# Designing a minibinder for a Vallitalea flavodoxin-like domain-containing protein

Target sequence: MKRVTPDVLVAYASKHGSTEKIARWIGKEIRGNVDVLDVEQISNLNYDYVILGTPIYEHKPLPSMSQFVEQNSGQLENKAKSVFVVASDNELRSKREQNIQAFTKIIPGEINQTAVFAGEVDEQELSNQEQHSVNSYLNSISKPVGSYTKLNEKKCREFGKSLNRFL

Starting binder: QSAAEASRVVRELVARVERTGEPQTRRVRARRSSGREREVEVYVAPRQGDRFPIFLYPLDDDDFFIGSLFLKLERINEESMAGLVDAV

The two are predicted to dock like this:
């Protein structure tokens, strides 16, 4: 019954700012002492709970996040943790599953909740071949280009709020 | 009782994934702790190492999904399923 205020880390990697914005929205909903930090600024994992977040480009997390996870794998194994990813091709369930699993496959141990958000990845960041594939898909479902590149603050805050049950 | 049913369903789906090597899914009616009911599709993917990806997809909400867990087999129980059901 006695509760110490939990120390929580929201560890993100971000290329264009959307993932950082999402991380900060998540952190605002968490009850506890919350640090929201770029993985390149993190010096230790002395936290009760860790949230890891990255955009997905070409089916991979950002290299700085991959490096952070690899360097800290031993500590992360038994850490209570959650994960989110940011991607632009999330219309189909299979794509959402692929995007989240592109990150979770390198993360050791159990993960207590995951989410996929639209945001940072857009057609400007894609190779010509990738953009062609996205445009063809969107046309096949009669959606305009850019339909799934919009941030959703409400969903990000809901995810953050949902994590409090684990603290 | 909804968390007990979810636990049984997910464990059954895990067994089917292990036999077939393919993702398995089932529709269930989930009752949250608030008393609200929601029809969800439970989807279990092939194991990642020693844990199983478990996704819940609300059938009445086409927004991005929140509510998946990556759990070892022994952690698939009423407690974890109650948390997952309440997340959707």
């Amino acid at each position: 019954m006695k509760r110490v205020t939990p120390d929580v880390l929201v560890a993100y990697a971000s290329k264009h700012g959307s993932t950082e914005k999402i991380a900060r929205w998540i952190g605002k909903e968490i009850r506890g002492n919350v640090d929201v930090l770029d993985v390149e600024q993190i010096s230790n994992l002395n936290y009760d709970y860790v949230i890891l977040g990255t955009p997905i480009y070409e089916h991979k997390p950002l290299p700085s996040m991959s490096q952070f996870v690899e360097q800290n794998s031993g500590q992360l194994e038994n850490k209570a943790k959650s994960v989110f990813v940011v991607a632009s091709d999330n219309e189909l369930r299979s794509k959402r599953e692929q995007n989240i699993q592109a990150f979770t496959k390198i993360i050791p141990g159990e993960i207590n909740q995951t989410a996929v958000f639209a945001g940072e990845v857009d057609e400007q960041e894609l190779s010509n071949q990738e953009q062609h594939s996205v445009n063809s898909y969107l046309n096949s479902i009669s959606k305009p280009v850019g339909s799934y590149t919009k941030l959703n603050e409400k969903k990000c805050r809901e995810f953050g709020k949902s994590l409090n049950r684990f603290l | 009782q909804s968390a007990a049913e979810a636990s049984r369903v997910v464990r059954e789906l895990v067994a089917r994934v292990e036999r077939t090597g393919e993702p398995q899914t089932r529709r269930v009616r989930a009752r949250r702790s608030s008393g609200r009911e929601r029809e969800v599709e439970v989807y279990v993917a092939p194991r990642q190492g020693d844990r199983f990806p478990i996704f819940l997809y609300p059938l009445d909400d086409d927004d991005f999904f929140i509510g998946s867990l990556f759990l070892k087999l022994e952690r698939i129980n009423e407690e974890s399923m109650a948390g997952l059901v309440d997340a959707v």

All structures and changes in binding described here come from computation, not experiment.

1. What follows from Ser68Pro with Leu69Tyr? The binder's Ser68 hydrogen-bonds to target Thr114, including backbone to backbone, and Leu69 rests on target Asn112. The mutant scores far below the parent sequence, and its position on the target is uncertain. Proline lacks a backbone NH and may disrupt the strand pairing, though either edit could be responsible.

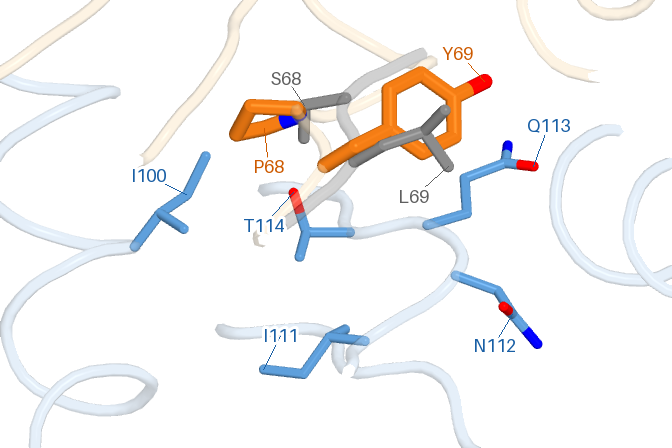
Ser68Pro and Leu69Tyr near target Asn112 and Thr114, with old side chains gray, new ones orange and target residues blue. Throughout, dashed lines are the polar contacts of just the one model drawn; some don't hold up in repeat predictions, and the text doesn't count them.

2. Binder Tyr43 and Tyr57 both pack against and hydrogen-bond to target Glu97, and Tyr57 also lies on Arg93. How does Tyr43Leu with Tyr57Asn fare? It is expected to be a much weaker binder. No reliable complex emerges, perhaps because both hydroxyls that served Glu97 are gone.

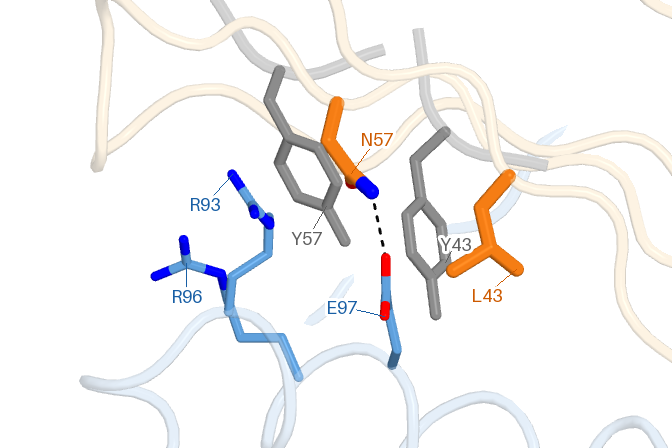
Tyr43Leu and Tyr57Asn beside target Arg93, Arg96 and Glu97.

3. What does Phe64Asp do to a binder loop that leans on target Asn90 and Ala118? The edit is predicted to be harmful. Asp64 makes no lasting contact, binder Tyr43 loses its hydrogen bond to Glu97, and binder Asp50 comes near the like-charged target Glu77. A small acid probably cannot replace the ring's packing.

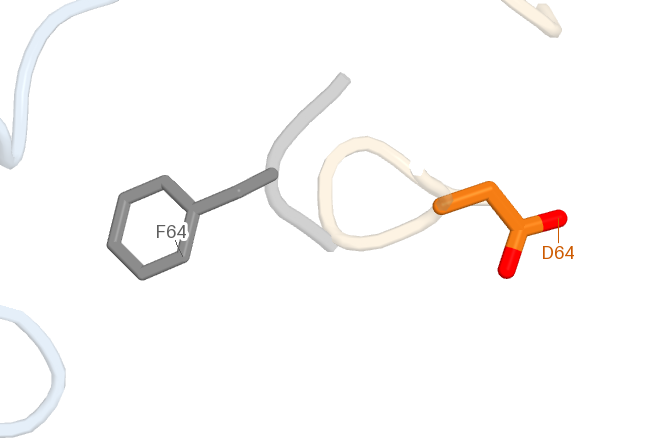
Phe64Asp, with the old binder laid onto the new pose and no target residue close enough to draw.

4. Binder Phe70 sits among target Gln101, Thr104, Ile111 and Thr114, pairing its backbone with Ile111. What is the effect of Phe70Asn? The mutant ranks far lower and cannot be placed with confidence. A short polar side chain likely leaves this hollow unfilled.

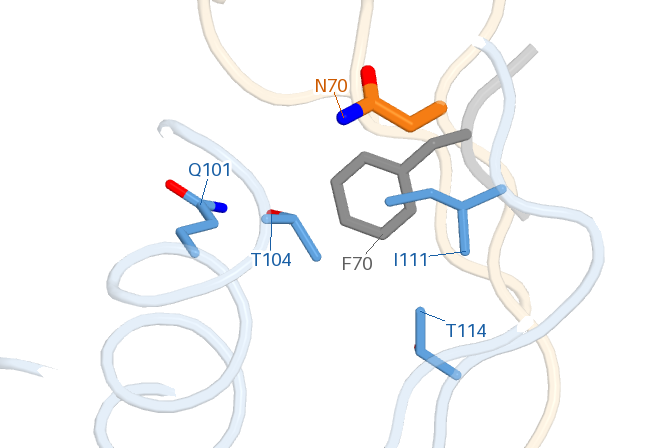
Phe70Asn among target Gln101, Thr104, Ile111 and Thr114.

5. How do Arg51Leu and Leu84His do together? Binder Arg51 hydrogen-bonds to the backbone of target Thr104, Ile107 and Gly109, while Leu84 only grazes Gln113. The pair is predicted to be very harmful, and the binding mode is unresolved. Leucine cannot donate those bonds, making it the likelier cause, although the edits are not separated.

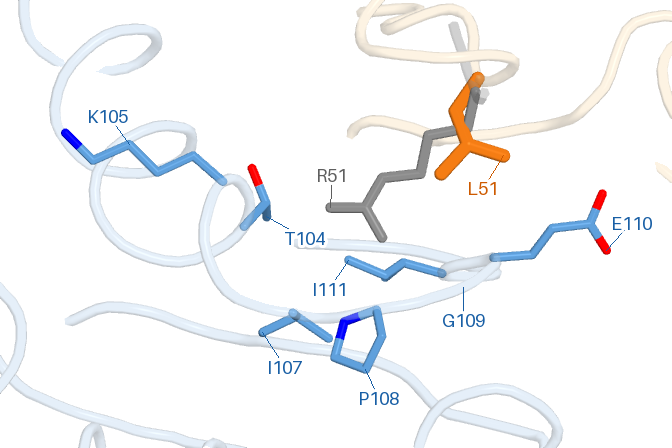
Arg51Leu beside target Thr104, Ile107 and Gly109.

6. Binder Tyr57 contacts target Arg93 and Glu97, and Asp63 brushes target Lys155. What comes of Tyr57Phe with Asp63Arg? This mutant scores well below the parent sequence, with no dependable placement. Losing the hydroxyl that bonds to Glu97 could explain it, as could bringing a positive charge near Lys155.

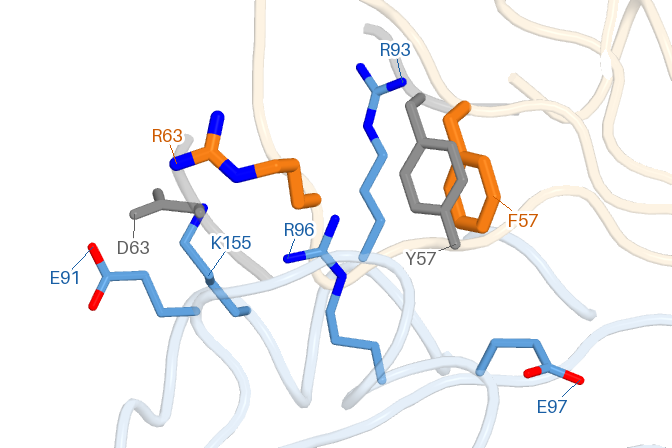
Tyr57Phe and Asp63Arg with target Arg93, Glu97 and Lys155.

7. Where does Phe55Tyr with Ile66Val rank? Binder Phe55 packs against target Glu97 and Ile100, and Ile66 skims Gln113, Thr114 and Ala115. It ranks lower, and the modelled complex is uncertain. An added hydroxyl may fit poorly near Ile100, but no contacts are available to confirm this or to excuse the valine.

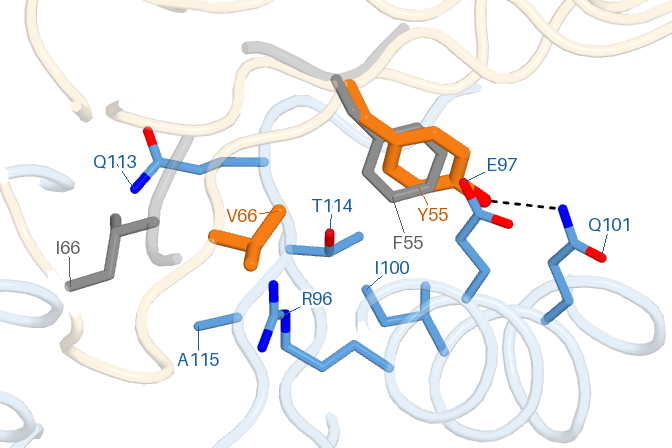
Phe55Tyr and Ile66Val with target Glu97, Ile100 and Gln113 to Ala115.

8. What does Ser68Pro do alone, at the binder residue that hydrogen-bonds to target Thr114? A much weaker binder is expected, again without a trustworthy pose. The proline is thus enough to account for mutant 1, probably because it offers neither a backbone NH nor a hydroxyl.

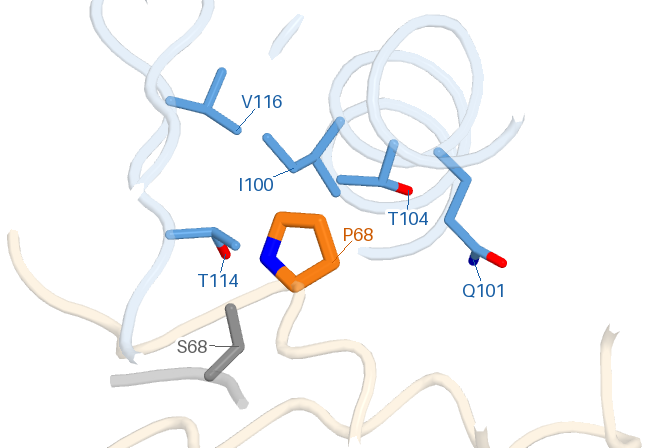
Ser68Pro laid onto the earlier design's pose, near target Thr114 and Val116.

9. Binder Gln48 hydrogen-bonds to target Thr104 and rests on Lys105, while Pro53 hardly reaches Gln101. What happens with Gln48Leu and Pro53Ser? The pair is predicted to be harmless but no help, so the parent sequence stays. Both new residues make only glancing contact. Binder Arg51 loses its bond to Thr104, and Phe70 its packing on Gln101 and Thr114. The contacts do not explain why these losses cost so little.

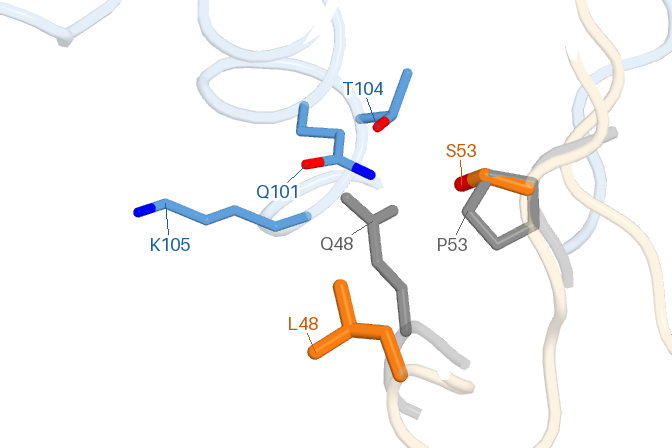
Gln48Leu and Pro53Ser near target Gln101, Thr104 and Lys105.

10. What about Tyr43Arg with Ile66Pro? Binder Tyr43 hydrogen-bonds to target Glu97, and Ile66 lies lightly against Gln113 to Ala115. The mutant scores far above the parent sequence and replaces it. Arg43 forms a salt bridge with Glu97, while Pro66 just brushes Thr114. Charge pairing is a plausible source of the gain, but proline may also stiffen its loop, and neither edit is tested alone.

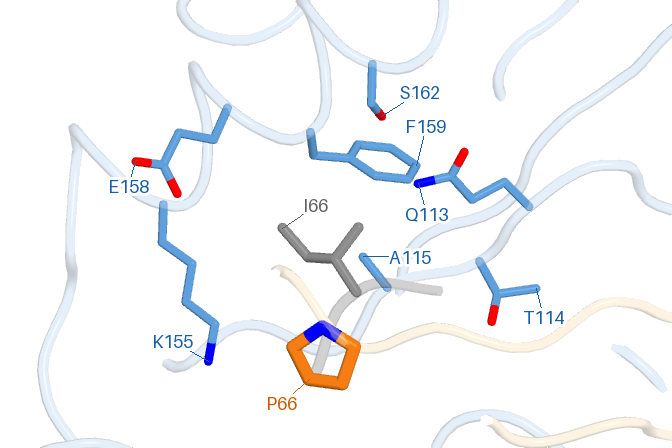
Ile66Pro near target Gln113, Thr114 and Ala115.

11. Binder Arg43 now pairs with target Glu97, and Tyr57 bonds to Glu97 while packing on Arg93. How does Arg43Asn with Tyr57Asp compare? It ranks far lower. Asn43 hydrogen-bonds to Glu97, and Asp57 touches Arg93 and forms a salt bridge with Arg96. The binder shifts, however, and its Arg51 no longer packs on target Gly109. The new bridge apparently cannot repay the weakened hold on Glu97.

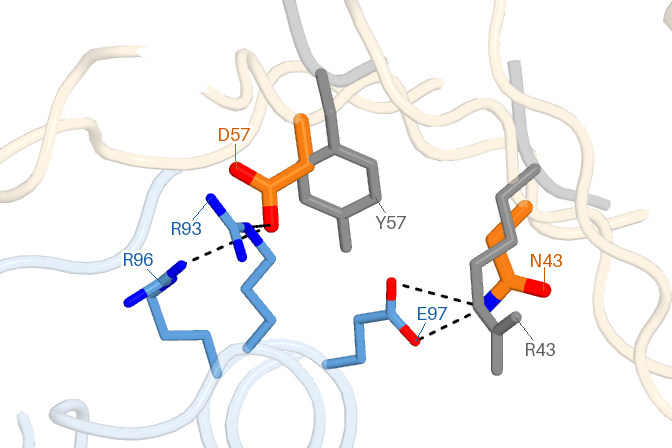
Arg43Asn and Tyr57Asp with target Arg93, Arg96 and Glu97.

12. What does Leu69Tyr do alone, where the binder's leucine rests on target Asn112? It is predicted to be helpful and joins Arg43 and Pro66 in the parent sequence. Tyr69 packs on Asn112 and Gln113 and hydrogen-bonds to Arg165, though binder Leu71 loses touch with Glu110. The longer, polar-tipped ring seems to suit this polar surface, a benefit that Pro68 may have masked in mutant 1.

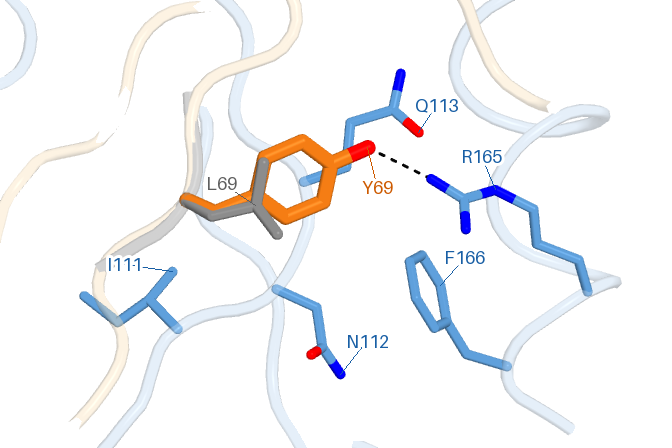
Leu69Tyr with target Asn112, Gln113 and Arg165.

13. Binder Arg51 holds the target backbone at Thr104, Ile107 and Gly109, and Tyr57 contacts Arg93 and Glu97. What results from Arg51Leu with Tyr57Arg? The mutant is expected to be a far weaker binder, and no convincing arrangement is found. This second loss with Leu51 suggests the backbone bonds matter, though Arg57 might also be repelled by Arg93.

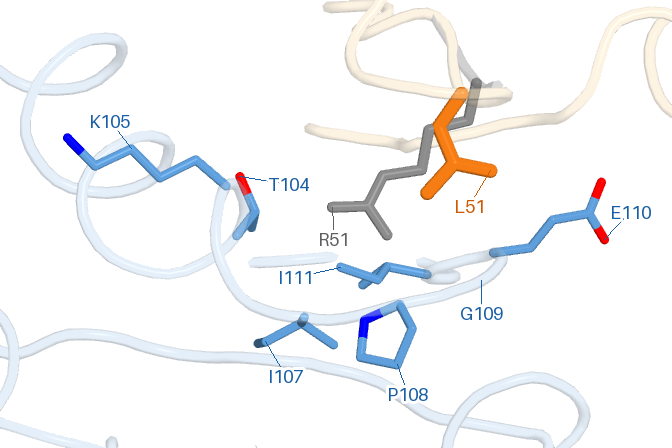
Arg51Leu laid onto the earlier design's pose, beside target Thr104, Ile107 and Gly109.

14. How does Gln48Glu fare, given that binder Gln48 hydrogen-bonds to target Thr104 and packs on it and Lys105? It scores below the parent sequence. Glu48 bonds to both Gln101 and Thr104 and still touches Lys105, but no longer packs on Thr104. The contacts hardly explain the drop. One possibility is the cost of partly burying a charge that forms no salt bridge.

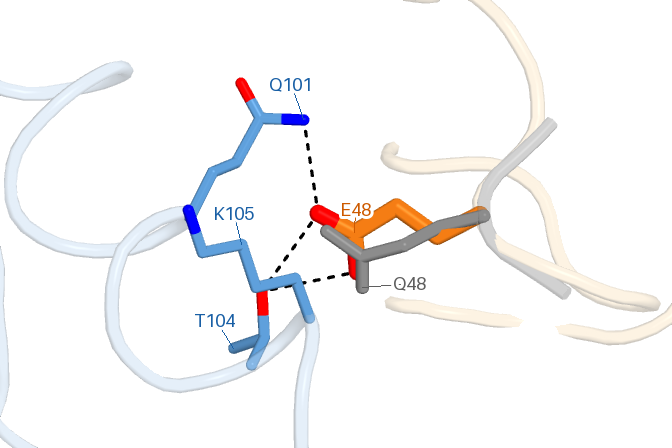
Gln48Glu with target Gln101, Thr104 and Lys105.

15. Binder Phe70 now touches target Ile100 as well as Gln101, Thr104, Ile111 and Thr114, and Leu84 grazes Arg165. What do Phe70Trp and Leu84Phe bring? Together they are predicted to be harmful. Trp70 keeps the backbone pairing but loses Ile100 and Thr114, and Phe84 finds no stable partner. Binder Gln48 trades Thr104 and Lys105 for a bond to Gln101. The larger ring may fit badly, though Phe84 could share the blame.

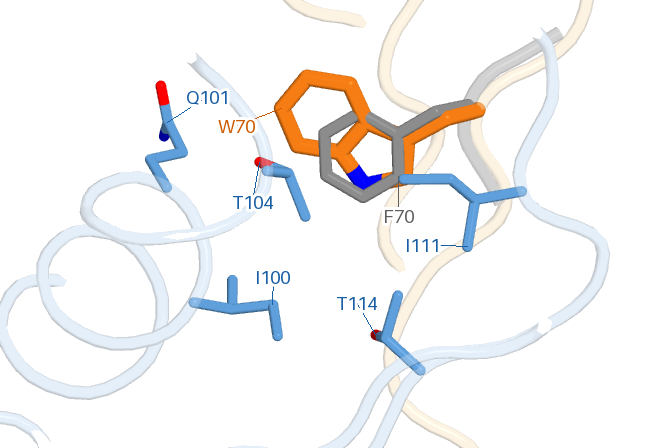
Phe70Trp among target Ile100, Gln101, Thr104, Ile111 and Thr114.

16. And Phe70Leu alone, replacing the binder ring in that same hollow? The mutant ranks much lower. Leu70 keeps its backbone bond and packing with target Ile111 but reaches none of the other walls. Binder Gln48 stops packing on Thr104, and Gly83 loses its backbone bond to Arg165. Hydrophobicity seems insufficient without phenylalanine's size and flat shape.

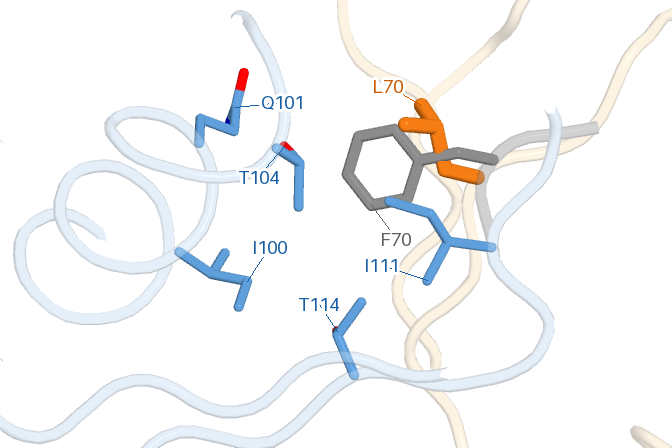
Phe70Leu among target Ile100, Gln101, Thr104, Ile111 and Thr114.

17. What happens when Gln48Glu is combined with Tyr57Asn? Binder Gln48 contacts target Thr104 and Lys105, and Tyr57 contacts Arg93 and Glu97. A much weaker binder is expected. Glu48 bonds only to Gln101, and Asn57 touches Arg93 but misses Glu97. Binder Pro58 gains a backbone bond to Arg93, while Glu41 loses its salt bridge there. The drop exceeds that of Gln48Glu alone, suggesting that asparagine is too short to do tyrosine's job.

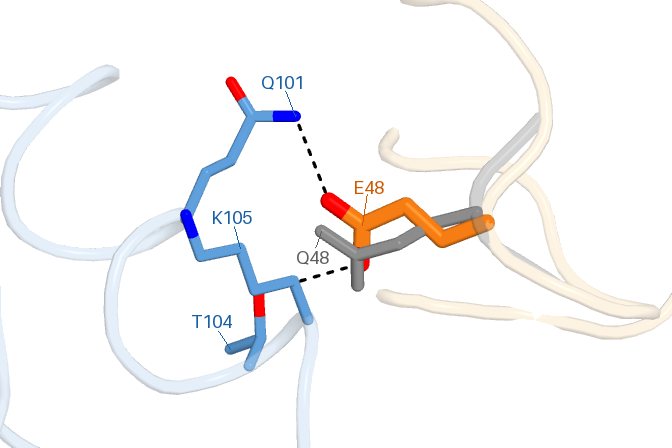
Gln48Glu near target Gln101, Thr104 and Lys105.

The best design is mutant 12, which carries Tyr43Arg, Ile66Pro and Leu69Tyr. It ranks far higher than the starting binder, and its interface is predicted with confidence.

Final binder: QSAAEASRVVRELVARVERTGEPQTRRVRARRSSGREREVEVRVAPRQGDRFPIFLYPLDDDDFFPGSYFLKLERINEESMAGLVDAV

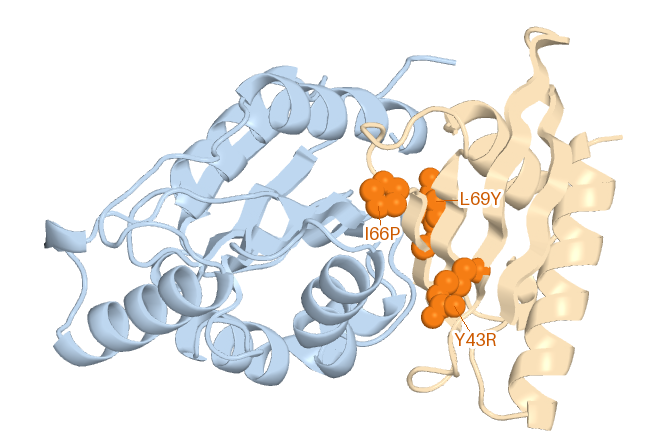
The final complex, with the target pale blue, the binder pale orange and side chains that differ from the start as orange spheres.

Against this target, the predictions favor a binder strand that pairs with target Ile111 and Thr114. It carries serine at 68, tyrosine at 69 to reach Arg165, and phenylalanine at 70 to fill the hollow beside Ile100 and Thr104. Along the target helix, they favor Arg43 and Tyr57 engaging Glu97, with Phe55 against Ile100 and Pro66 in a separate loop. Arg51 appears to anchor the target backbone from Thr104 to Gly109. Support for these last five residues comes only from paired edits. Binder Glu41 and Arg75 form salt bridges with Arg93 and Glu110, but neither is tested.

The predictions disfavor proline at binder position 68, a smaller side chain at 70, and an acid at 48 or 64. Less certainly, they also argue against tryptophan at 70 and against giving up Arg51 or Tyr57.